# Varying a nanobody against ferrous iron transport protein A

The target is ferrous iron transport protein A from the Terrabacteria group: MNPKEVSVTSMRSGQSGVVTGIAGGHEVSRRLQAMGVKTGKPITKVSGMFFWGPVTVRVGHTQLSIGHGMASKIMVEVAE

The starting nanobody, numbered sequentially along its chain: QVQLQESGGGLVQPGGSLRLSCAASGFTFSKYFMYWVRQAPEKGLEWVSTILASGNRTYYKDSVKGRFTVSRDNAKNTLYLQMNSLKPEDAAQYYCARLTYDYEDGVVHEYRGQGTQVTVSS

Co-folded model of the target and the binder:
Amino acid sequence: MNPKEVSVTSMRSGQSGVVTGIAGGHEVSRRLQAMGVKTGKPITKVSGMFFWGPVTVRVGHTQLSIGHGMASKIMVEVAE
Amino acid sequence: QVQLQESGGGLVQPGGSLRLSCAASGFTFSKYFMYWVRQAPEKGLEWVSTILASGNRTYYKDSVKGRFTVSRDNAKNTLYLQMNSLKPEDAAQYYCARLTYDYEDGVVHEYRGQGTQVTVSS
């Protein structure tokens, strides 16, 4: 049984999951990894609209506010 | 009430092995991914490993990959961390953890147990 993989922007506020990867080019991946977004880390969507606006997440023990475009590149395996 | 209780820590020599256990209660263990974090003196909490609810996918911090194995027994509500080839930099208090979200204040909370100490000495 495989959990669903979604973009962070598609998650509901309060939904948690595990980072499975970063979609996008080398520079996007480098920038997100530098902020602490790495495969395997727990992540929770704290706030953000589905289609636009900044997205706030907690990755590990750090809370980040990320532009919608970059947030849409964070792929997450959600439970349930 | 969510309860997590870690055990299995101890003193080992470099190159040695330990198996940590985390007994979970107060929630449906099999529905939640779990993870291990550790804290060495004067350092922040550091993510070590994650395992999905079913146990079919596992993830590791780069420095422990190949040496540590996370597993779970959902019938026994228990999470494990097998630590092989231990190094002095692995010495820390180890915690199992689960996340929750408080919809009333919008705050993410991390439930951890009391932790279990791993000491690696010459």

Every structure and every effect on binding here is a computational prediction, not a measurement.

## 1. Val108Ile

Benchmarked against the starting design, the Val108Ile variant ranks far lower for predicted binding. In the binder's CDR3 loop, Val108 rests against target Thr44 and Arg58, and its backbone hydrogen-bonds to Arg58. Isoleucine adds just one carbon, yet the variant has no reliable pose, which suggests there is little room to spare. The start remains the running best.

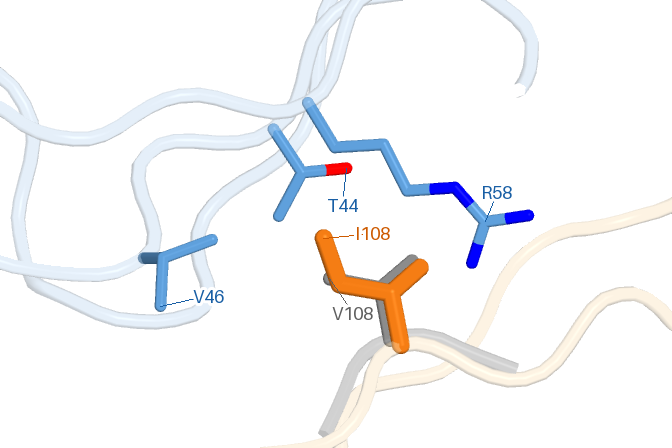
Val108Ile, with the old side chain in gray, the new one in orange, and target Thr44, Val46 and Arg58 in blue. Throughout, dashed lines are the polar contacts of just the one model drawn; the discussion ignores those that don't recur across predictions.

## 2. Tyr59Asn + Tyr101Asn

Grafting Tyr59Asn + Tyr101Asn onto the running best greatly loosens its predicted grip. Binder Tyr59, in CDR2, covers target Val18, Thr39 and Gly40. Binder Tyr101, in CDR3, meets target Ser13 and Gly14 and hydrogen-bonds to the Val46 backbone. With both broad rings traded for small amides, the binder's placement becomes uncertain, though either replacement might be responsible.

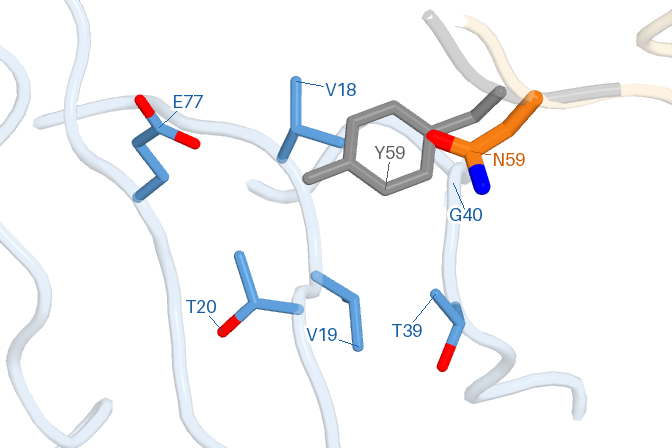
Tyr59Asn among target residues including Val18, Thr39 and Gly40.

## 3. Tyr101Ile + Val108Leu

The binder bearing Tyr101Ile + Val108Leu is predicted to underperform the running best badly, and no clear binding mode emerges. Isoleucine lacks tyrosine's hydrogen-bonding hydroxyl, while leucine brings extra bulk to the spot beside target Thr44 and Arg58. Crowding at binder position 108 would fit the Val108Ile result, but this pair does not isolate it.

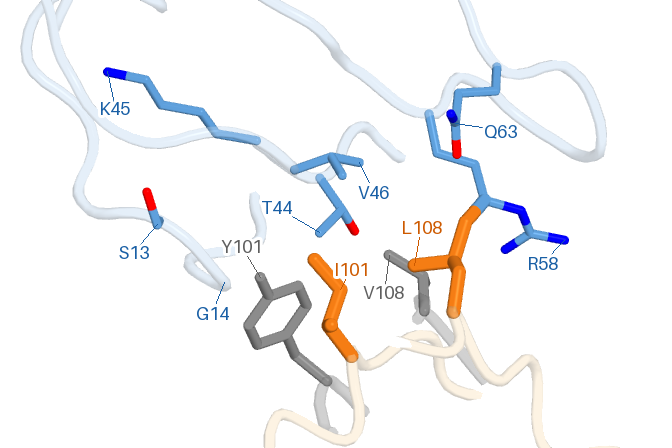
Tyr101Ile + Val108Leu near target Ser13, Gly14, Thr44, Val46 and Arg58.

## 4. Tyr35Arg

The thing to know about Tyr35Arg is that it sharply weakens the modelled interaction. Binder Tyr35, in CDR1, lies against target Pro42, and aromatic rings make good partners for proline. A flexible, charged arginine is probably a poor stand-in for that flat surface, and the variant cannot be placed with confidence.

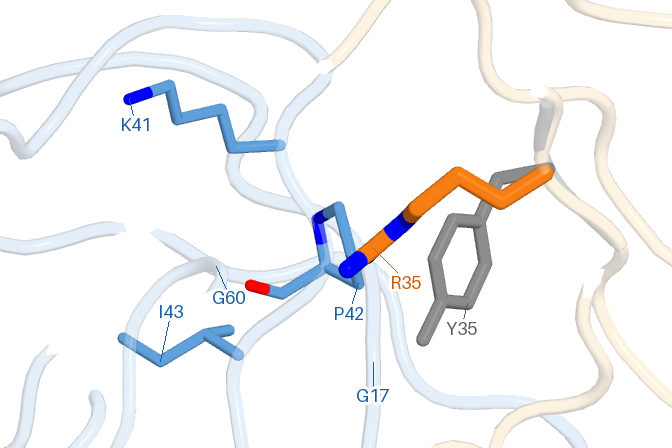
Tyr35Arg laid onto the earlier design's pose, near target Lys41, Pro42 and Ile43.

## 5. Tyr101Asn + Glu104Ser

With Tyr101Asn + Glu104Ser, the binder's predicted affinity rises. Asn101 only grazes target Gly14, giving up the Ser13 contact and the hydrogen bond to Val46. Binder position 104 has no lasting contact before or after.

Elsewhere the interface shifts. Binder Val37, Leu99 and Tyr103 gain contact with target His61, Pro42 and Val46, respectively, while binder Phe33, Leu52 and Val108 lose target Ser16, Glu77 and Thr44. The gain may come from this reseating or from removing a negative charge. Both replacements carry forward in the new running best.

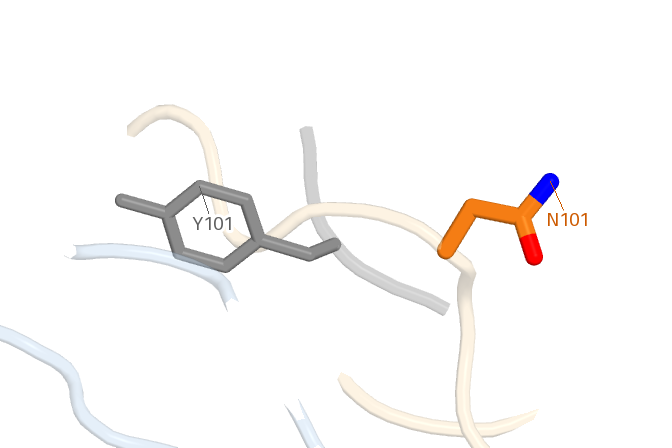
Tyr101Asn, with the old binder laid onto the new pose and no target residue close enough to draw.

## 6. Glu110His

For the Glu110His variant, we'd expect binding to be much weaker than the running best's. Binder Glu110, in CDR3, leans on target His61 and hydrogen-bonds to it. A carboxylate is a natural partner for histidine, and a second histidine probably cannot match its charge or geometry. The variant finds no dependable pose.

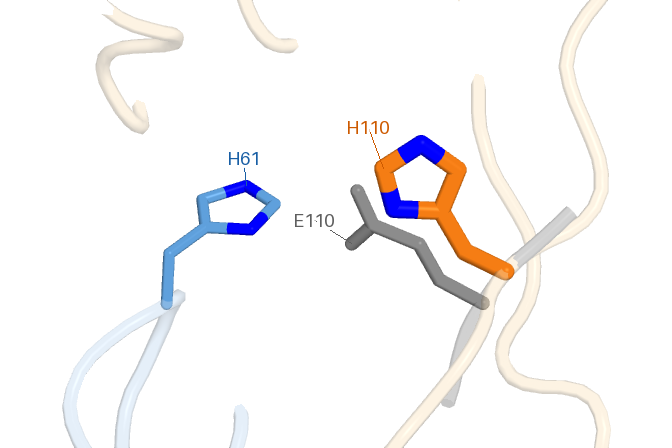
Glu110His beside target His61.

## 7. Phe33Glu + Thr100Leu

Set against the running best, the Phe33Glu + Thr100Leu variant ranks far lower for computed binding, with its pose unresolved. Binder Phe33, in CDR1, covers target Gly17, Val18 and Pro42, whereas binder Thr100 merely brushes target Ser16. Burying a charge on that nonpolar patch is the likelier problem, although the leucine may contribute.

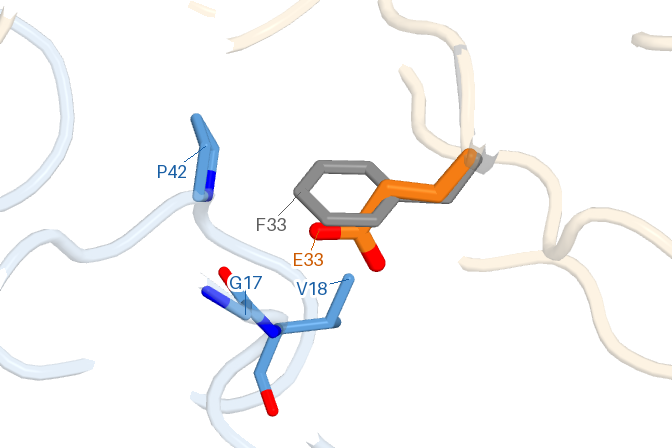
Phe33Glu laid onto the earlier design's pose, with target Gly17, Val18 and Pro42.

## 8. Ala53Tyr + Ser54Trp + Glu110Tyr

Adding Ala53Tyr + Ser54Trp + Glu110Tyr to the running best severely loosens its modelled grip and leaves no convincing complex. Binder Ala53 and Ser54, in CDR2, have no stable target contacts to lose, but large rings could crowd the loop. Losing the glutamate that pairs with target His61 may be enough on its own, as Glu110His suggests.

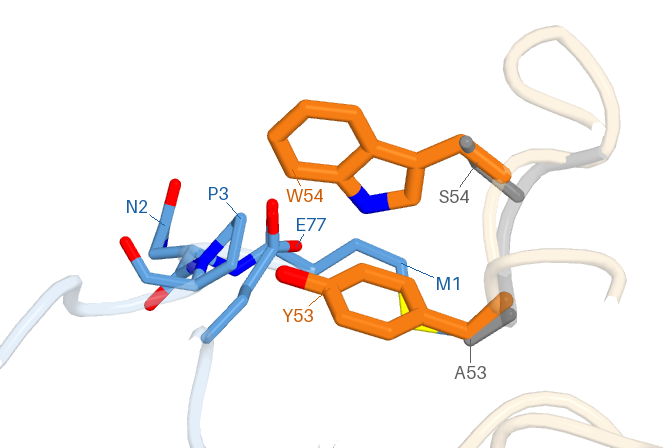
Ala53Tyr + Ser54Trp laid onto the earlier design's pose, with target Met1, Asn2, Pro3 and Glu77.

## 9. Leu52Lys + His109Gln

The binder bearing Leu52Lys + His109Gln falls far short of the running best in the prediction. Binder Leu52 makes a hydrophobic contact with target Val18, and binder His109 sits against target Arg58 with a hydrogen bond. Lysine puts a charge at the first site, and glutamine removes the ring from the second. Either could explain why the variant lacks a settled pose.

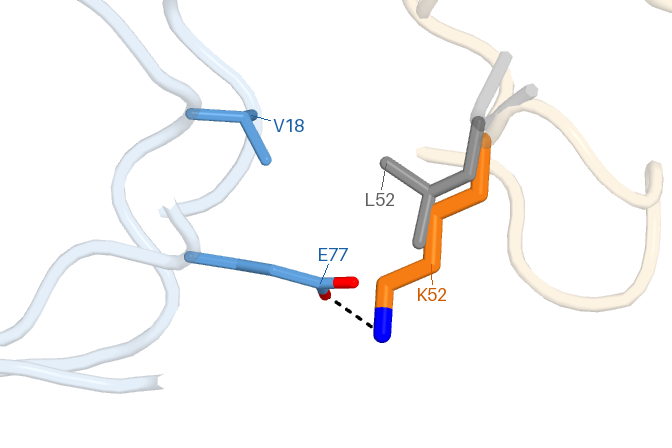
Leu52Lys with target Val18 and Glu77.

## 10. Asn101Tyr + His109Tyr

The main point about Asn101Tyr + His109Tyr is that it greatly weakens the predicted interaction, leaving the pose in doubt. Binder position 101, in faint contact with target Gly14, returns to the tyrosine that the starting design accommodates. Suspicion therefore leans toward His109Tyr, whose larger ring may disrupt the pairing with target Arg58.

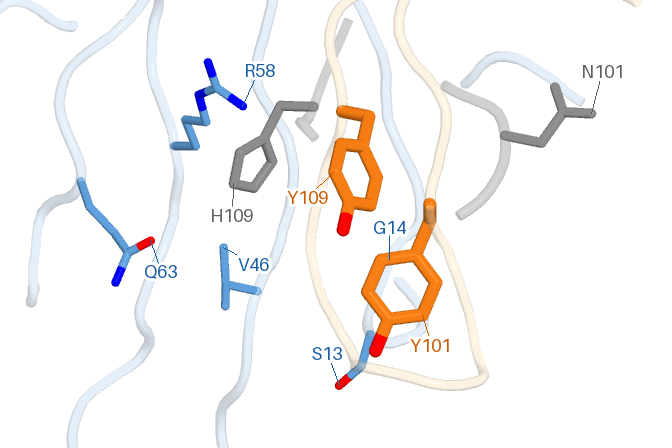
Asn101Tyr + His109Tyr near target Gly14, Val46, Arg58 and Gln63.

## 11. Tyr59Ser

With Tyr59Ser, computed affinity falls steeply, and the binder has no well-defined position on the target. Serine keeps a hydroxyl but loses the ring that spans target Val18, Thr39 and Gly40. This single replacement suggests that the ring's reach and surface matter, which could also account for variant 2.

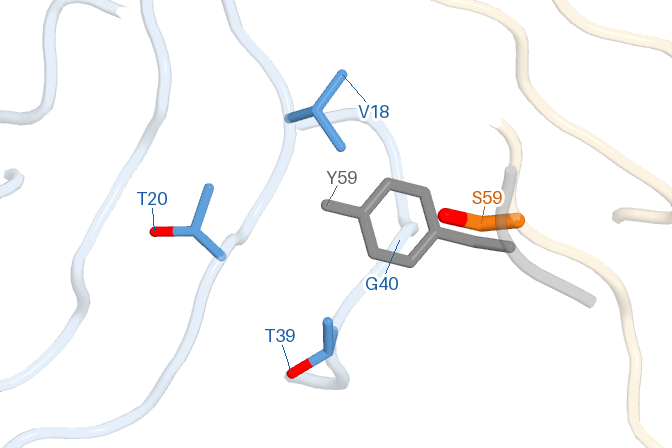
Tyr59Ser with target Val18, Thr20, Thr39 and Gly40.

## 12. Ala53Lys + Tyr103Lys + His109Lys

For the Ala53Lys + Tyr103Lys + His109Lys variant, we'd expect far weaker binding than the running best's. Binder Ala53 has no regular partner, but Tyr103 lies across target Thr44 and Val46, and His109 engages target Arg58. The lysines remove two rings and may bring like charges together at Arg58. Without a trustworthy pose, these remain possibilities.

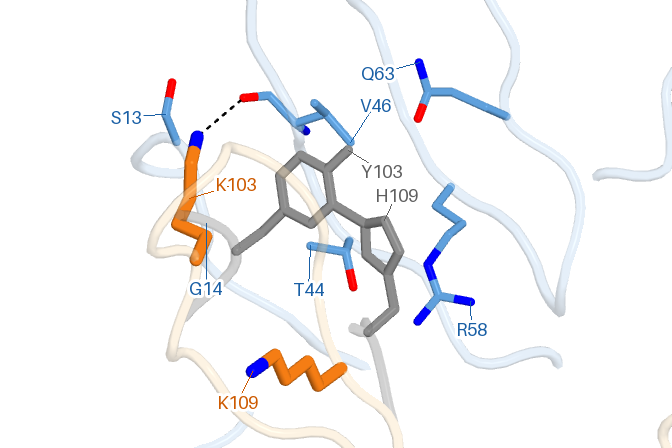
Tyr103Lys + His109Lys near target Thr44, Val46 and Arg58.

## 13. Phe33Val

Compared with the running best, the Phe33Val variant ranks much lower for predicted binding and yields no reliable complex. Valine is still hydrophobic, but probably too short to cover target Gly17, Val18 and Pro42 together. This patch seems to need a broad side chain as well as a nonpolar one.

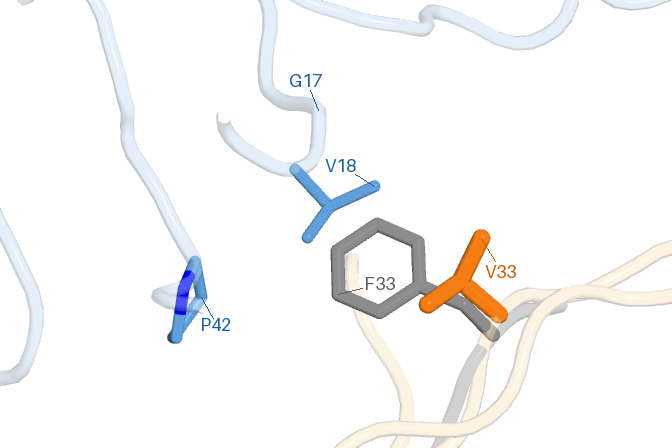
Phe33Val with target Gly17, Val18 and Pro42.

## 14. Ser30Phe + Glu110His

Grafting Ser30Phe + Glu110His onto the running best is predicted to loosen its grip drastically. Binder Ser30, in CDR1, makes no consistent target contact, and a phenylalanine there fails to make up for replacing the glutamate that holds target His61. As with Glu110His alone, the pose is uncertain.

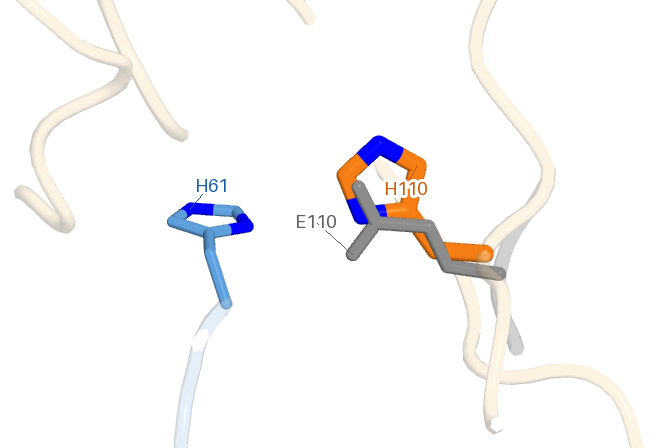
The Glu110His replacement of this pair, next to target His61.

## 15. Leu52Tyr + Arg57Gly

The binder carrying Leu52Tyr + Arg57Gly is expected to trail the running best by a wide margin. Tyrosine may be too bulky for leucine's place against target Val18, while glycine removes binder Arg57's salt bridge to target Glu77 and could slacken CDR2. No firm pose emerges, and the two effects cannot be separated.

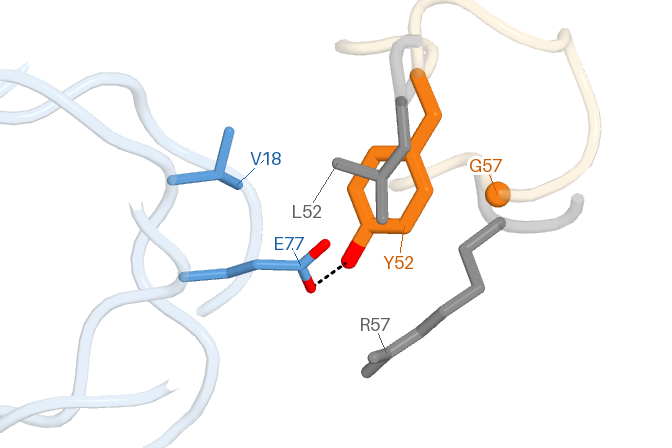
Leu52Tyr + Arg57Gly with target Val18 and Glu77.

## 16. Asn101Tyr + Asp105Lys + Val107Thr

The thing to know about Asn101Tyr + Asp105Lys + Val107Thr is that it strengthens the modelled interaction. Where asparagine only skims target Gly14, the restored tyrosine sits against it and again hydrogen-bonds to the Val46 backbone. Binder positions 105 and 107 have no persistent target contact in either form.

Binder Phe33 regains target Ser16, and binder Val108 recovers target Thr44 and its backbone hydrogen bond to Arg58. In exchange, binder Leu99, Tyr103 and His109 stop resting against target Pro42, Val46 and Arg58, respectively. Asn101Tyr also appears in the much poorer variant 10, so the accompanying replacements seem to matter. All three carry forward.

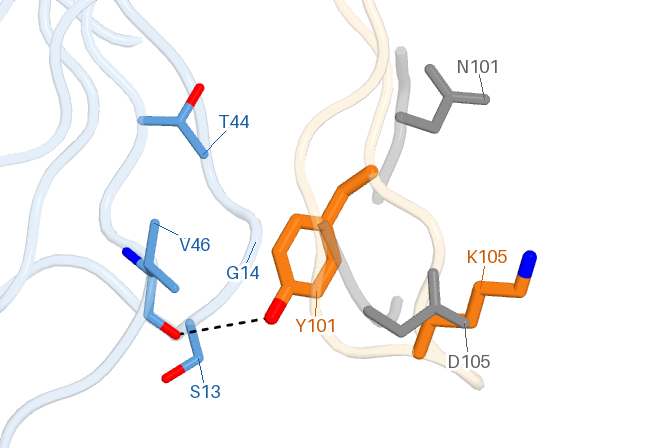
Asn101Tyr + Asp105Lys, with the old binder laid onto the new pose, near target Ser13, Gly14, Thr44 and Val46.

## 17. Leu52Ser

With Leu52Ser, predicted affinity drops far below that of the new running best, and the binding mode becomes unclear. Small, polar serine probably leaves target Val18 poorly covered. The lysine and tyrosine variants also fare badly, albeit with second replacements, so binder position 52 appears to suit a medium-sized hydrophobic side chain.

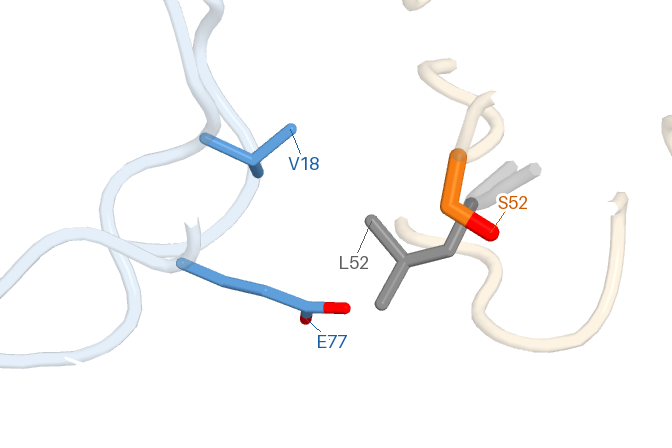
Leu52Ser with target Val18 and Glu77.

## 18. Thr100Gly

For the Thr100Gly variant, we'd expect binding to be stronger than the running best's. Neither residue at binder position 100 holds a target contact here, so direct contacts do not explain the gain. Nearby, binder Tyr101 picks up target Thr44, while binder Val108 loses its backbone hydrogen bond to target Arg58. Glycine's flexibility may let CDR3 settle more comfortably. The replacement is kept.

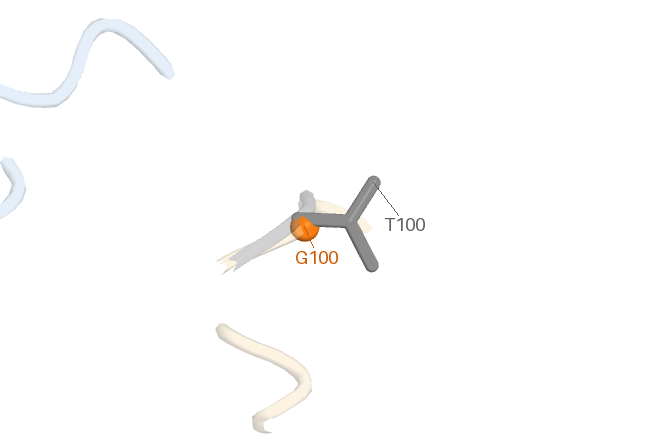
Thr100Gly, with no target residue near enough to draw.

## What this target wants from a binder

The best design overall is variant 18, which differs from the start by Thr100Gly + Glu104Ser + Asp105Lys + Val107Thr. It ranks far above the start for predicted binding, and its interface is modelled with confidence.

Its sequence: QVQLQESGGGLVQPGGSLRLSCAASGFTFSKYFMYWVRQAPEKGLEWVSTILASGNRTYYKDSVKGRFTVSRDNAKNTLYLQMNSLKPEDAAQYYCARLGYDYSKGTVHEYRGQGTQVTVSS

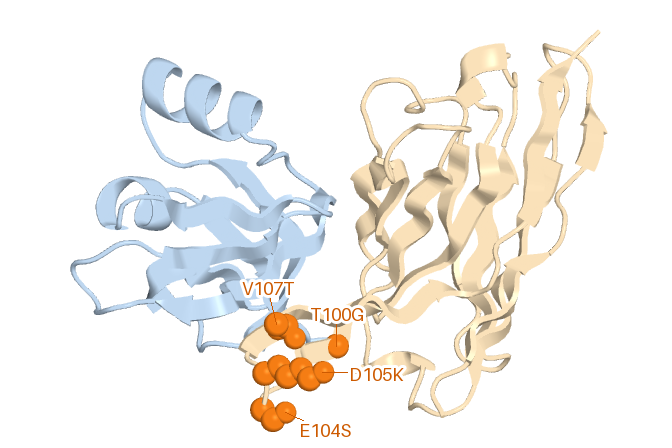
The final complex, with the target in pale blue, the binder in pale orange and the side chains that differ from the start as orange spheres.

The predictions favor broad, largely nonpolar cover for the target surface around Val18, Gly40 and Pro42. On the binder, that means aromatic rings at Phe33, Tyr35 and Tyr59 and a medium hydrophobic side chain at Leu52. Binder Trp47 and Thr50 share this surface, the latter hydrogen-bonding to the target Gly40 backbone, though neither is varied here.

In CDR3, they favor Glu110 as the hydrogen-bond partner of target His61, which binder framework residues Val37 and Leu45 also touch, and a compact Val108 against target Thr44 and Arg58. Binder Tyr101 reaches target Gly14, Thr44 and the Val46 backbone, although one improved variant does without it.

The room for predicted improvement lies in CDR3 positions without stable target contacts, where the retained replacements add flexibility and polarity and remove negative charge. Only Thr100Gly is tested alone. The predictions argue against shrinking or charging the side chains at binder positions 33, 35, 52 and 59, enlarging Val108, or replacing Glu110. His109 also deserves caution, since every variant that alters it ranks far lower, though always alongside other replacements.